# Substitutions in an antibody Fv modelled against a DsbD N-terminal domain

Target, a DsbD N-terminal domain-containing protein from Betaproteobacteria: MKRLFTLLVVCCFSQAGANNLSNSNAEAFYRLSGKLIERNKLVLTYNIDHCCYIYKRSLSFNSLVAGAEISNVIFPTALQHKDEFFGDVEVYRGKLVIKMDVEISQAHQKLGALKLAAKHQGCSDEGICFLPEDNILSFSFLPGLD

Starting antibody Fv: VH: EVQLVESGGGLVQPKGSLKLSCAASGFNFELVLMNWVRQAPGKGLEWVARIRTEDQNYVTYYADSVKDRFTISRDDSQSMLYLQMNNLKTEDTAMYYCVRSSLAYWGQGTSVTVSS VL: DIQMTQSPASLSASVGETVTITCRASGNIRIFLAWFQQKQGKSPQLLVYNANNLADGVPSRFSGSGSGTQYSLKINSLQPEDFGSYYCQHYGSDRYTFGGGTKLEIK

Predicted structure:
């Protein structure tokens, strides 16, 4: 199964959220979007299809930009679940909002961009699990004026 | 080995009642969504009902053709699935299959005939 | 509810031929489509799930394809054991729906 990866290239005038949306992506089971706020807060939203859930432990977020760090990832309260694949697990369903801090070095603030790798894995309630997926999100923001 | 064995079929008059059972083995029954599917003689497959697991509050779903007449239930401690069929009609005549989610496992069926 | 329209209703073919059976959904069902084979007097057997994944033990001459509202089951190089009935099924919600079936007969 091909991973759909979305790259947004934006002229440097505003914060832009990136996601993997297309006509087929509106129909994806796990639709990820994000907003970078004031260059220091990142809000990611998974819209999880009714069929399906995400394993909390499968979620990870890493900067692909050497001068940027992700920290203080805040996960909402998860649901307890038991399935045939991993036994007792914590999961998310529906709308999942994850907040985190971003620290971007002064040199990289002048580039006006951040790229993030987001990983997740989930299953359908029909007992069919999907492979772990990687998504690349790109965020553009106004270059620093210092 | 996964097994699903239906029982409780038979001949019944219209407006009568019948309770079907399905004995499950070879898997963690309590973790799996369960369904009933039927097939009238010489006809195609028709989904009848679904029951979810305990951690999803045993929520149930029914085909419009059987809603308010049929009740799906499960006993996780005995790995049993049930279908209570009330106010039966001749169009309920079919082979009834017990089917777990993931779709790969079907029982052999139990036959229900509704005839005056 | 999603309605599944399966065609053809019956099909005659010879051993060694390639056949294709189709299902059209009344709305977008994404990948939540399965194909079953049913031999006379037996329970249905899963062939394909998630539109194009072969179930365990199914010969590679079977393949599924499609997306959105149009789906197909292809059987390459028919064998004597492939004759029987075939059904598509939508399972993208708690309410399953089946196609009307295709009877595949030896010519």
């Amino acid at each position: 199964m091909k991973r759909l990866f979305t790259l947004l290239v934006v002229c440097c005038f505003s914060q832009a959220g990136a996601n993997n949306l297309s006509n087929s992506n509106a129909e994806a089971f796990y639709r990820l979007s994000g907003k970078l706020i004031e260059r220091n807060k990142l809000v990611l939203t998974y819209n999880i299809d009714h069929c399906c859930y995400i394993y909390k432990r499968s979620l990870s977020f890493n900067s692909l930009v050497a001068g940027a760090e992700i920290s203080n990832v805040i996960f909402p309260t998860a649901l307890q679940h038991k399935d045939e694949f991993f036994g007792d697990v914590e999961v998310y369903r529906g709308k999942l909002v994850i907040k985190m801090d971003v620290e971007i070095s002064q040199a990289h603030q002048k580039l006006g961009a951040l790229k993030l790798a987001a990983k997740h894995q989930g299953c359908s309630d029909e007992g069919i699990c999907f492979l772990p997926e990687d998504n690349i999100l790109s965020f553009s923001f106004l270059p620093g004026l210092d | 080995e996964v097994q699903l064995v239906e029982s409780g079929g038979g001949l019944v008059q219209p407006k009568g009642s019948l309770k079907l059972s399905c004995a499950a083995s070879g898997f963690n029954f309590e973790l799996v969504l369960m369904n009933w599917v039927r097939q009238a003689p010489g006809k195609g497959l028709e989904w009848v009902a679904r029951i979810r697991t305990e951690d999803q509050n045993y929520v149930t779903y029914y085909a419009d053709s059987v809603k308010d007449r049929f009740t799906i239930s499960r006993d996780d401690s005995q790995s049993m699935l049930y279908l209570q069929m009330n106010n039966l009609k001749t169009e309920d005549t079919a082979m009834y299959y017990c089917v777990r989610s993931s779709l790969a496992y079907w029982g052999q069926g139990t036959s229900v005939t509704v005839s005056s | 509810d999603i309605q599944m329209t399966q065609s053809p209703a019956s099909l005659s073919a010879s051993v060694g031929e390639t056949v294709t059976i189709t299902c059209r959904a009344s709305g977008n069902i994404r990948i939540f489509l399965a194909w079953f084979q049913q031999k006379q007097g037996k329970s249905p057997q899963l062939l394909v799930y998630n539109a194009n994944n072969l179930a365990d033990g199914v010969p590679s001459r079977f393949s599924g394809s499609g997306s959105g509202t149009q789906y197909s089951l292809k059987i390459n190089s028919l064998q004597p054991e492939d004759f029987g009935s075939y059904y598509c099924q939508h399972y993208g919600s708690d309410r399953y729906t089946f196609g009307g079936g295709t009877k595949l007969e030896i010519k």

The site combines loops bearing Glu27, Phe29, Asp49, His50, Cys51, Asp83, Glu84, Asp125 and Glu126 with strand residues including His81, Lys82, Ile128 and Phe130. Antibody residues are marked HC (heavy chain) or LC (light chain) and numbered sequentially along each chain; unmarked residues belong to the target. Every structure and binding effect here is computed, and none is measured. Each mutant is built from, and compared with, the best design so far.

## The acidic loops and their surroundings

Which direction does binding move with HC L31F + LC F32W?

Prediction: Nowhere; it stays about flat. HC Phe31 lies against Lys82, Asp83 and Glu84, as the leucine does. LC Trp32 keeps the phenylalanine's contacts with Phe29 and Cys51, and its larger ring also reaches Ser124 and Phe130. The extra bulk seems to fit without a net benefit, so the starting design stays.

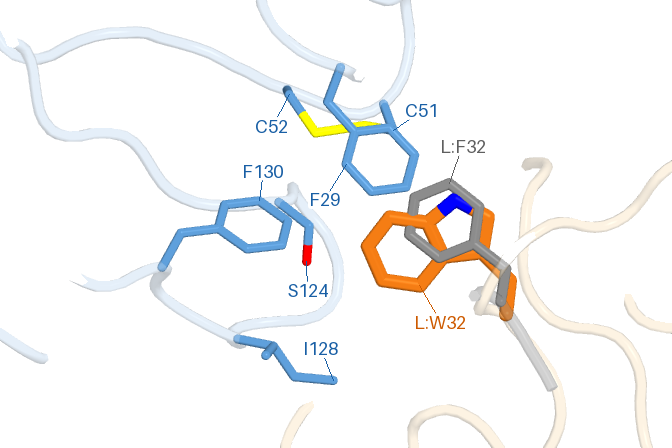
LC F32W near Phe29, Cys51, Ser124 and Phe130, with the old side chain in gray, the new one in orange and target residues in blue. Throughout, dashed lines are the polar contacts of just the one model drawn; the discussion ignores those that don't recur across predictions.

Suppose someone swaps in HC R52D + HC Q56E + LC R30K. Would that be an upgrade for binding?

Prediction: No, a large downgrade, with no dependable model of the complex. In the starting design, HC Arg52 forms a salt bridge with Asp125, which HC Gln56 grazes, and LC Arg30 pairs with Asp49 and hydrogen-bonds to the Glu27 backbone. Placing new carboxylates near Asp125 plausibly turns attraction into repulsion, though the lysine may also contribute.

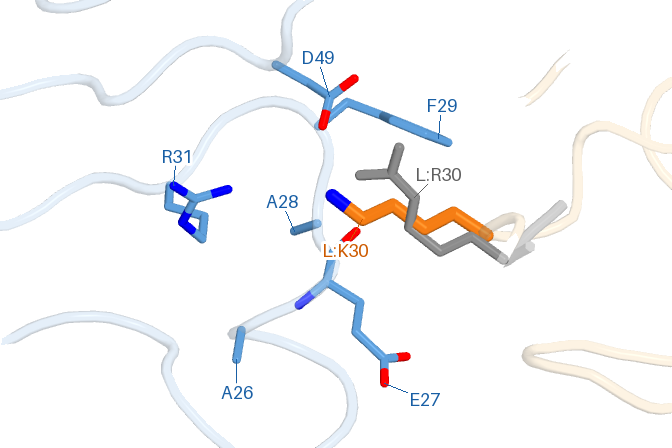
LC R30K near Glu27, Phe29 and Asp49, with the mutant overlaid on the earlier design's pose.

Should HC F27L + HC R50K + LC Y49P go into the affinity-maturation round?

Prediction: No; the set seems to undermine binding. HC Lys50 preserves the arginine's salt bridge to Glu126, LC Pro49 skims Ile128 as the tyrosine does, and HC Leu27 loses a faint contact with Glu84. However, the antibody shifts, and HC Leu33 and HC Arg52 leave Asp125 for Glu126. That rearrangement may explain the decline, but which substitution causes it is unclear.

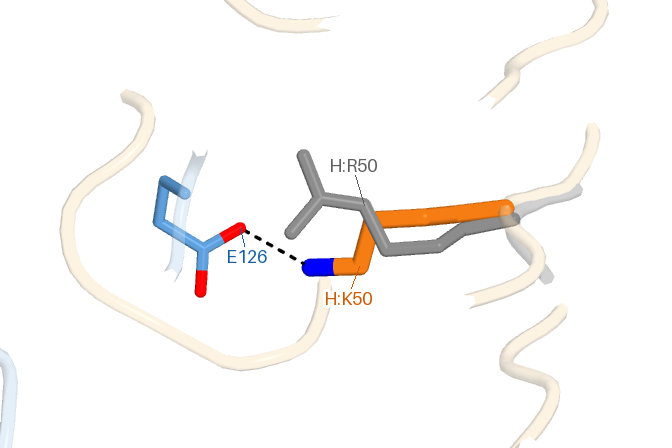
HC R50K beside Glu126, with the old binder overlaid on the new pose.

For binding to the target, is the HC S102N + LC D94T mutant an upgrade or a downgrade?

Prediction: A downgrade. HC Asn102 retains the hydrogen bond to Glu126, which joins the two backbones and needs no side chain. LC Thr94 gives up the aspartate's slight contact with His50. Elsewhere, LC Phe32 gains Phe130, but HC Arg52 no longer nestles against Asp125 and LC Asn50 leaves Ile128, so looser packing may be the cost.

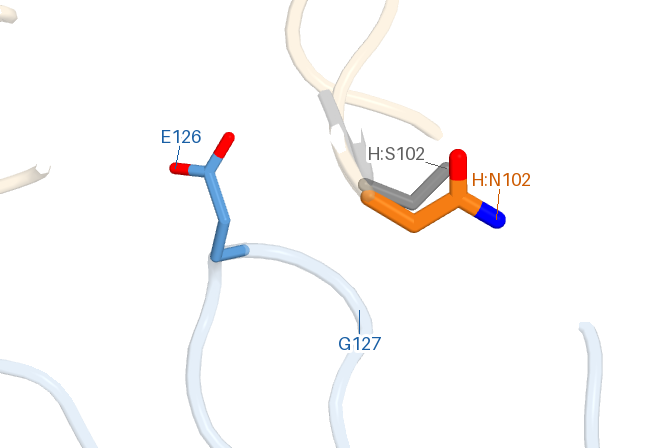
HC S102N beside Glu126 and Gly127.

Which direction does binding move with LC Y49G + LC Y96R?

Prediction: Sharply downward, and the complex cannot be modelled reliably. LC Tyr96 ordinarily rests against Glu126 and hydrogen-bonds to it, while framework residue LC Tyr49 just reaches Ile128. Arginine might seem a natural partner for Glu126, but HC Arg50 already fills that role. Crowded positive charges or the loss of both aromatic rings could be responsible.

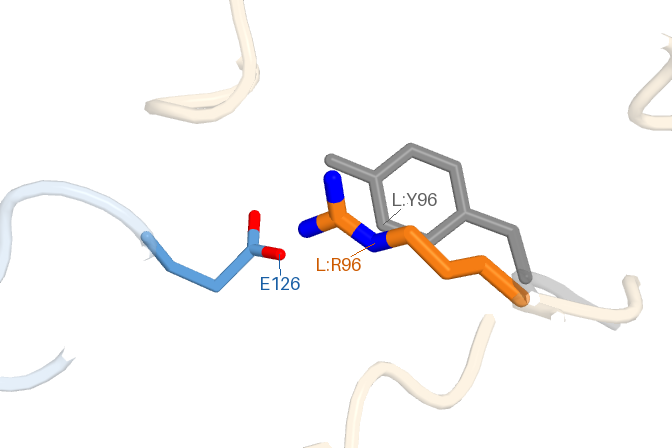
LC Y96R near Glu126, with the mutant overlaid on the earlier design's pose.

Suppose someone introduces HC N28F + HC L33F + HC S101R. Would binding improve?

Prediction: No, it falls steeply, again without a trustworthy bound structure. The original HC Leu33 and HC Ser101 sit against Asp125 and Glu126 respectively, and HC Asn28 brushes Glu84. All the replacements are larger, so they may leave too little room for the Asp125–Glu126 loop. The starting design remains the best design so far.

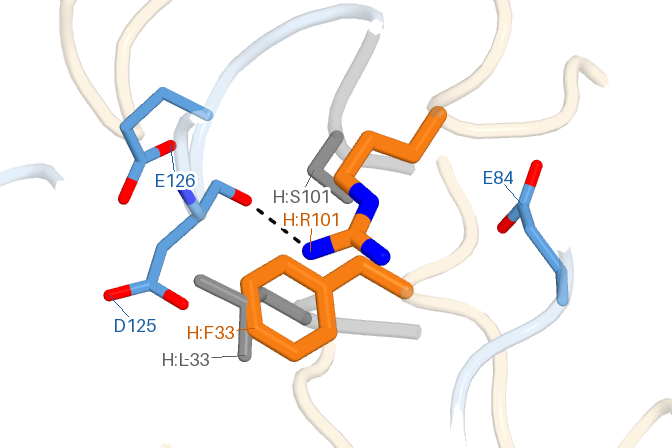
HC S101R + HC L33F near Glu84, Asp125 and Glu126.

## The Lys82 edge and the Asp49–His50 loop

Should HC L31V + HC S102G + HC L103K go into the affinity-maturation round?

Prediction: Yes; the set seems to boost binding. The shorter HC Val31 still covers Lys82, Asp83 and Glu84, and neighboring HC Glu30 gains a salt bridge with Lys82. HC Asp55 also settles against His81. HC Gly102 keeps the backbone bond to Glu126, while HC Lys103 drops the leucine's marginal contact there.

Smaller side chains may allow a closer fit, although no single substitution can take the credit. All three carry forward in the best design so far.

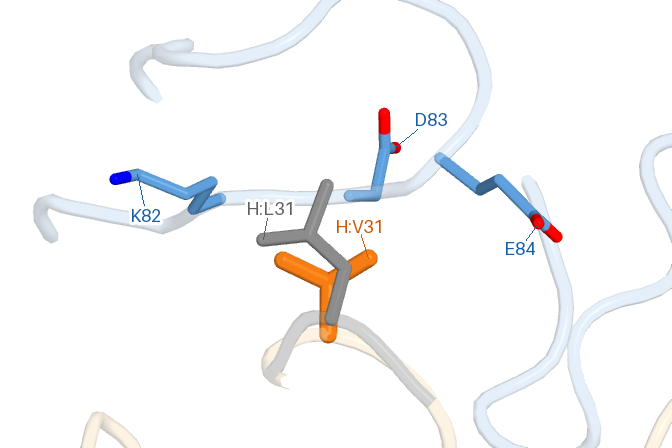
HC L31V beside Lys82, Asp83 and Glu84, with the old binder overlaid on the new pose.

For binding to the target, is the LC G92Y + LC Y96W mutant an upgrade or a downgrade?

Prediction: An upgrade. Where glycine hardly reaches His50, LC Tyr92 lies against both Asp49 and His50 and hydrogen-bonds to Asp49. LC Trp96 loses the tyrosine's hydrogen bond to Glu126 and only grazes it in this model. Nearby, LC Phe32 gains Phe130 and LC Tyr49 closes on Ile128, while LC Asn28 and LC Ile31 lose their contacts with Glu27 and Phe29 respectively.

The new packing and the bond to Asp49 probably outweigh the losses. Both substitutions join the best design so far.

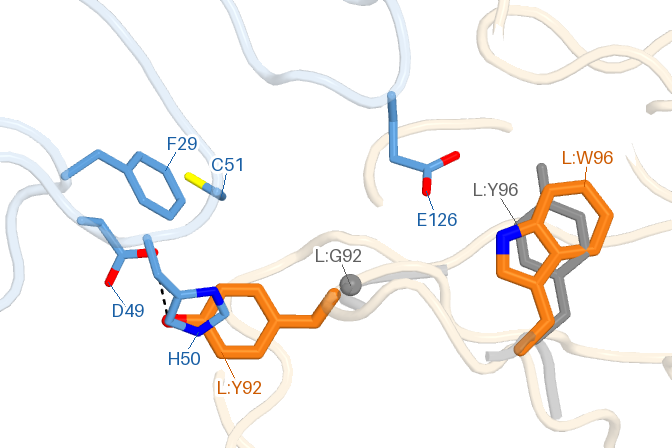
LC G92Y + LC Y96W near Asp49, His50 and Glu126.

Which direction does binding move with HC V31L + LC Y92F?

Prediction: Downward, by a large margin. LC Phe92 still meets His50, but it lacks the hydroxyl and loses Asp49 entirely. Restoring HC Leu31 keeps Lys82 and Glu84 in contact, yet Asp83 slips away and the salt bridge from HC Glu30 to Lys82 disappears. These modest chemical changes remove polar links on both chains, and either loss could matter. The mutant is set aside.

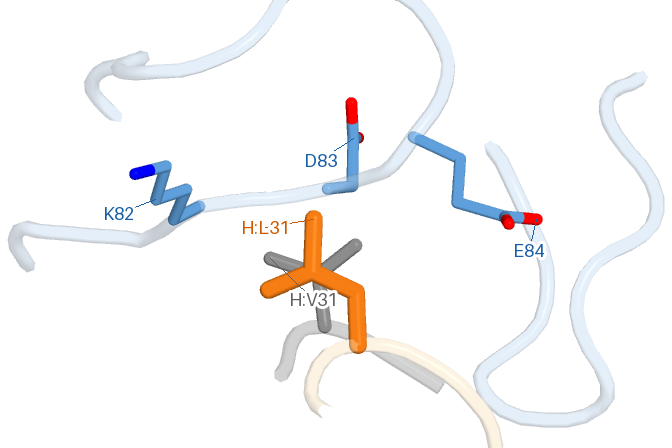
HC V31L beside Lys82, Asp83 and Glu84.

## The hydrophobic patch and neighboring Glu126

Suppose someone swaps in LC F32Y + LC Y49L. Would that be an upgrade for binding?

Prediction: No, a downgrade. LC Tyr32 keeps Phe29 and Cys51 but loses the phenylalanine's contacts with Ser124 and Phe130. LC Leu49 continues to touch Ile128. LC Tyr92, though unchanged, lets go of Asp49. The added hydroxyl may suit this largely nonpolar patch poorly and disturb its neighbors, but an effect of the leucine cannot be excluded.

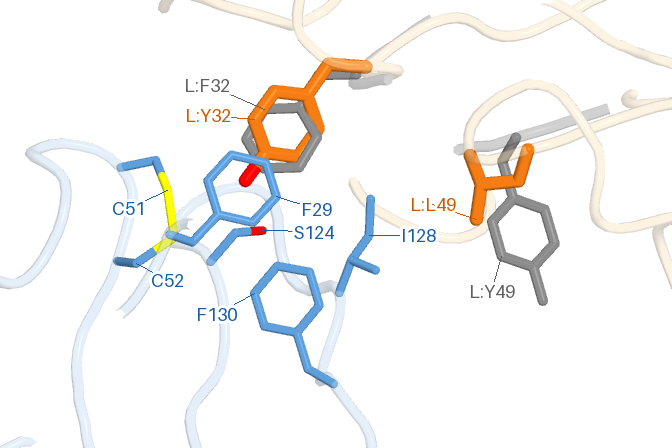
LC F32Y + LC Y49L near Phe29, Cys51, Ser124, Ile128 and Phe130.

Should HC G102R + LC F32W go into the affinity-maturation round?

Prediction: No; the pair seems to undermine binding severely. LC Trp32 touches the same residues as the phenylalanine. HC Arg102 reaches Glu84, Phe85 and Gly127 but forfeits the backbone bond to Glu126. Its salt bridge with Glu84 comes as HC Arg100 loses one with the same residue.

Since LC F32W also appears in an earlier mutant with little predicted change, the arginine is the likelier cause. A new salt bridge may add little if it merely replaces another.

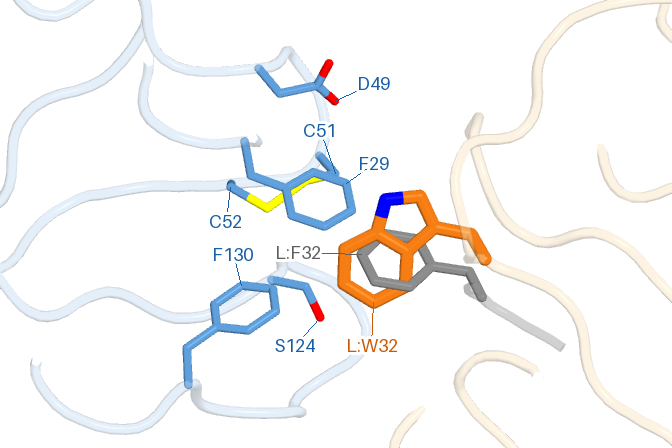
LC F32W near Phe29, Cys51, Ser124 and Phe130.

For binding to the target, is the LC Y91L + LC Y92R mutant an upgrade or a downgrade?

Prediction: A downgrade. LC Arg92 forms a salt bridge with Asp49 and touches Phe29, but abandons His50. LC Leu91 keeps the tyrosine's contact with Glu126 and loses Ile128. HC Ser101 also leaves Glu126, and LC Phe32 takes over from LC Tyr49 at Ile128. Charge pairing at Asp49 apparently does not compensate for the disturbed packing.

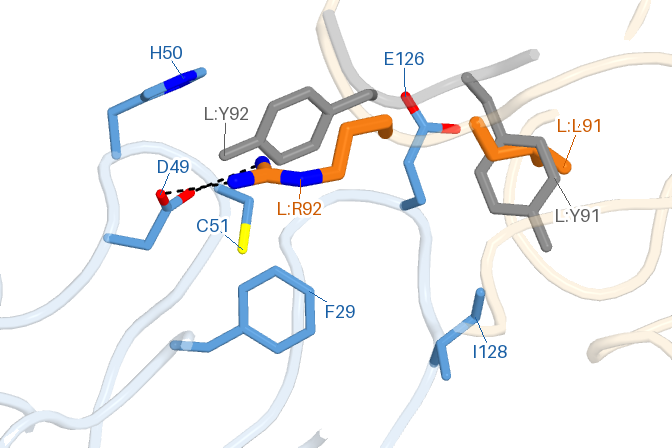
LC Y92R + LC Y91L near Phe29, Asp49, His50, Glu126 and Ile128.

Which direction does binding move with HC R50L + HC S101K + LC Y91T?

Prediction: Far downward. HC Leu50 cannot supply the arginine's salt bridge to Glu126. HC Lys101 does not replace it, only skimming Asp125 and Glu126 where serine sits snugly against the latter. LC Thr91 trades the tyrosine's packing for a hydrogen bond to Glu126, and HC Arg100 loses its bridge to Glu84. Leaving these acids without their charged partners probably contributes to the drop.

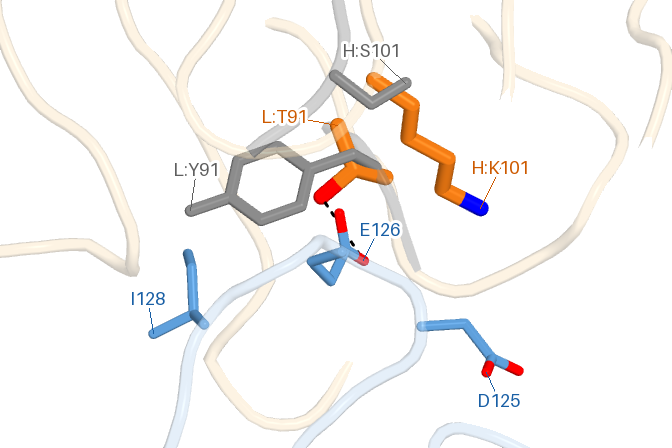
LC Y91T + HC S101K near Asp125, Glu126 and Ile128.

Suppose someone introduces LC N50M + LC Y91S. Would that be an upgrade for binding?

Prediction: Yes, an upgrade. LC Met50 keeps the asparagine's contact with Ile128 and extends to Phe130, a good match for its flexible, nonpolar side chain. LC Ser91 retains Glu126 without touching Ile128, and LC Phe32 exchanges Phe130 for Glu126. LC Arg30 gains a salt bridge with Glu27, and HC Lys103 meets Asn20.

The tyrosine at LC position 91 thus looks dispensable in this setting, though the two substitutions' contributions cannot be separated. Both are kept.

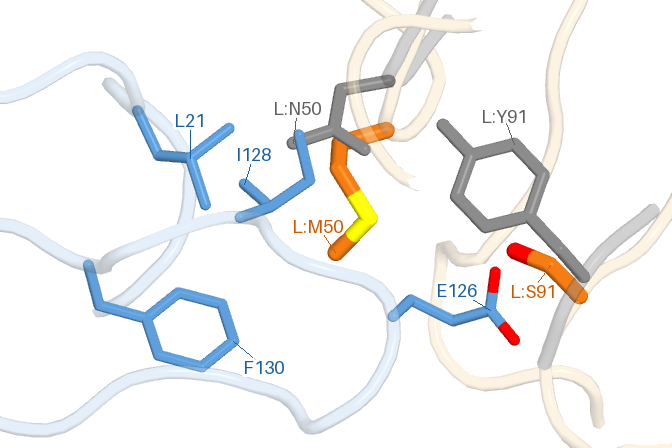
LC N50M + LC Y91S near Leu21, Glu126, Ile128 and Phe130.

## The whole interface

The best design overall combines HC L31V + HC S102G + HC L103K with LC N50M + LC Y91S + LC G92Y + LC Y96W. It is predicted to bind far better than the starting Fv, and its interface is modelled with confidence.

Final sequence: VH: EVQLVESGGGLVQPKGSLKLSCAASGFNFEVVLMNWVRQAPGKGLEWVARIRTEDQNYVTYYADSVKDRFTISRDDSQSMLYLQMNNLKTEDTAMYYCVRSGKAYWGQGTSVTVSS VL: DIQMTQSPASLSASVGETVTITCRASGNIRIFLAWFQQKQGKSPQLLVYMANNLADGVPSRFSGSGSGTQYSLKINSLQPEDFGSYYCQHSYSDRWTFGGGTKLEIK

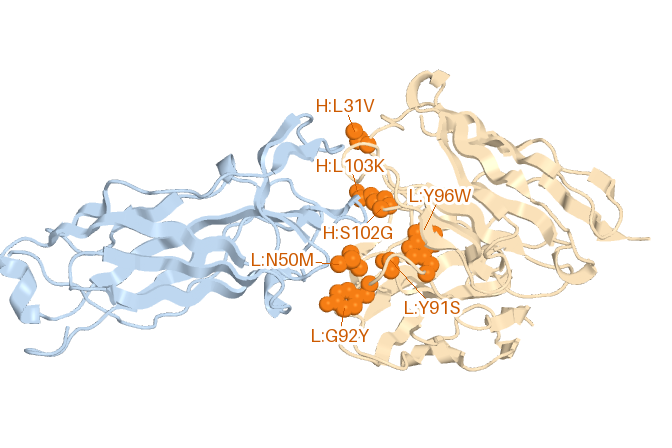
The final complex, with the target in pale blue, the binder in pale orange and side chains that differ from the start as orange spheres.

The predictions favor a binder that closely surrounds Asp125 and Glu126. HC Arg52 and HC Arg50 provide their respective salt bridges, small HC Ser101 and HC Gly102 leave room for close packing and a backbone bond, and LC Trp96 hydrogen-bonds to Glu126 in the final model.

On one flank, they favor compact HC Val31 against Lys82, Asp83 and Glu84, with HC Glu30 pairing with Lys82 and HC Asp55 bonding to His81. On the other, they favor LC Arg30 between Glu27 and Asp49, and LC Tyr92 offering both a ring to His50 and a hydroxyl to Asp49. The hydrophobic patch suits LC Phe32 against Phe29 and Cys51, and LC Met50 against Ile128 and Phe130.

Because every mutant combines substitutions, the warnings remain inferences. The predictions argue against acids facing Asp125, removing the charge at HC position 50, long basic side chains at HC positions 101 and 102, and glycine or proline at LC position 49. Even on this acidic surface, added positive charge is no substitute for a close fit.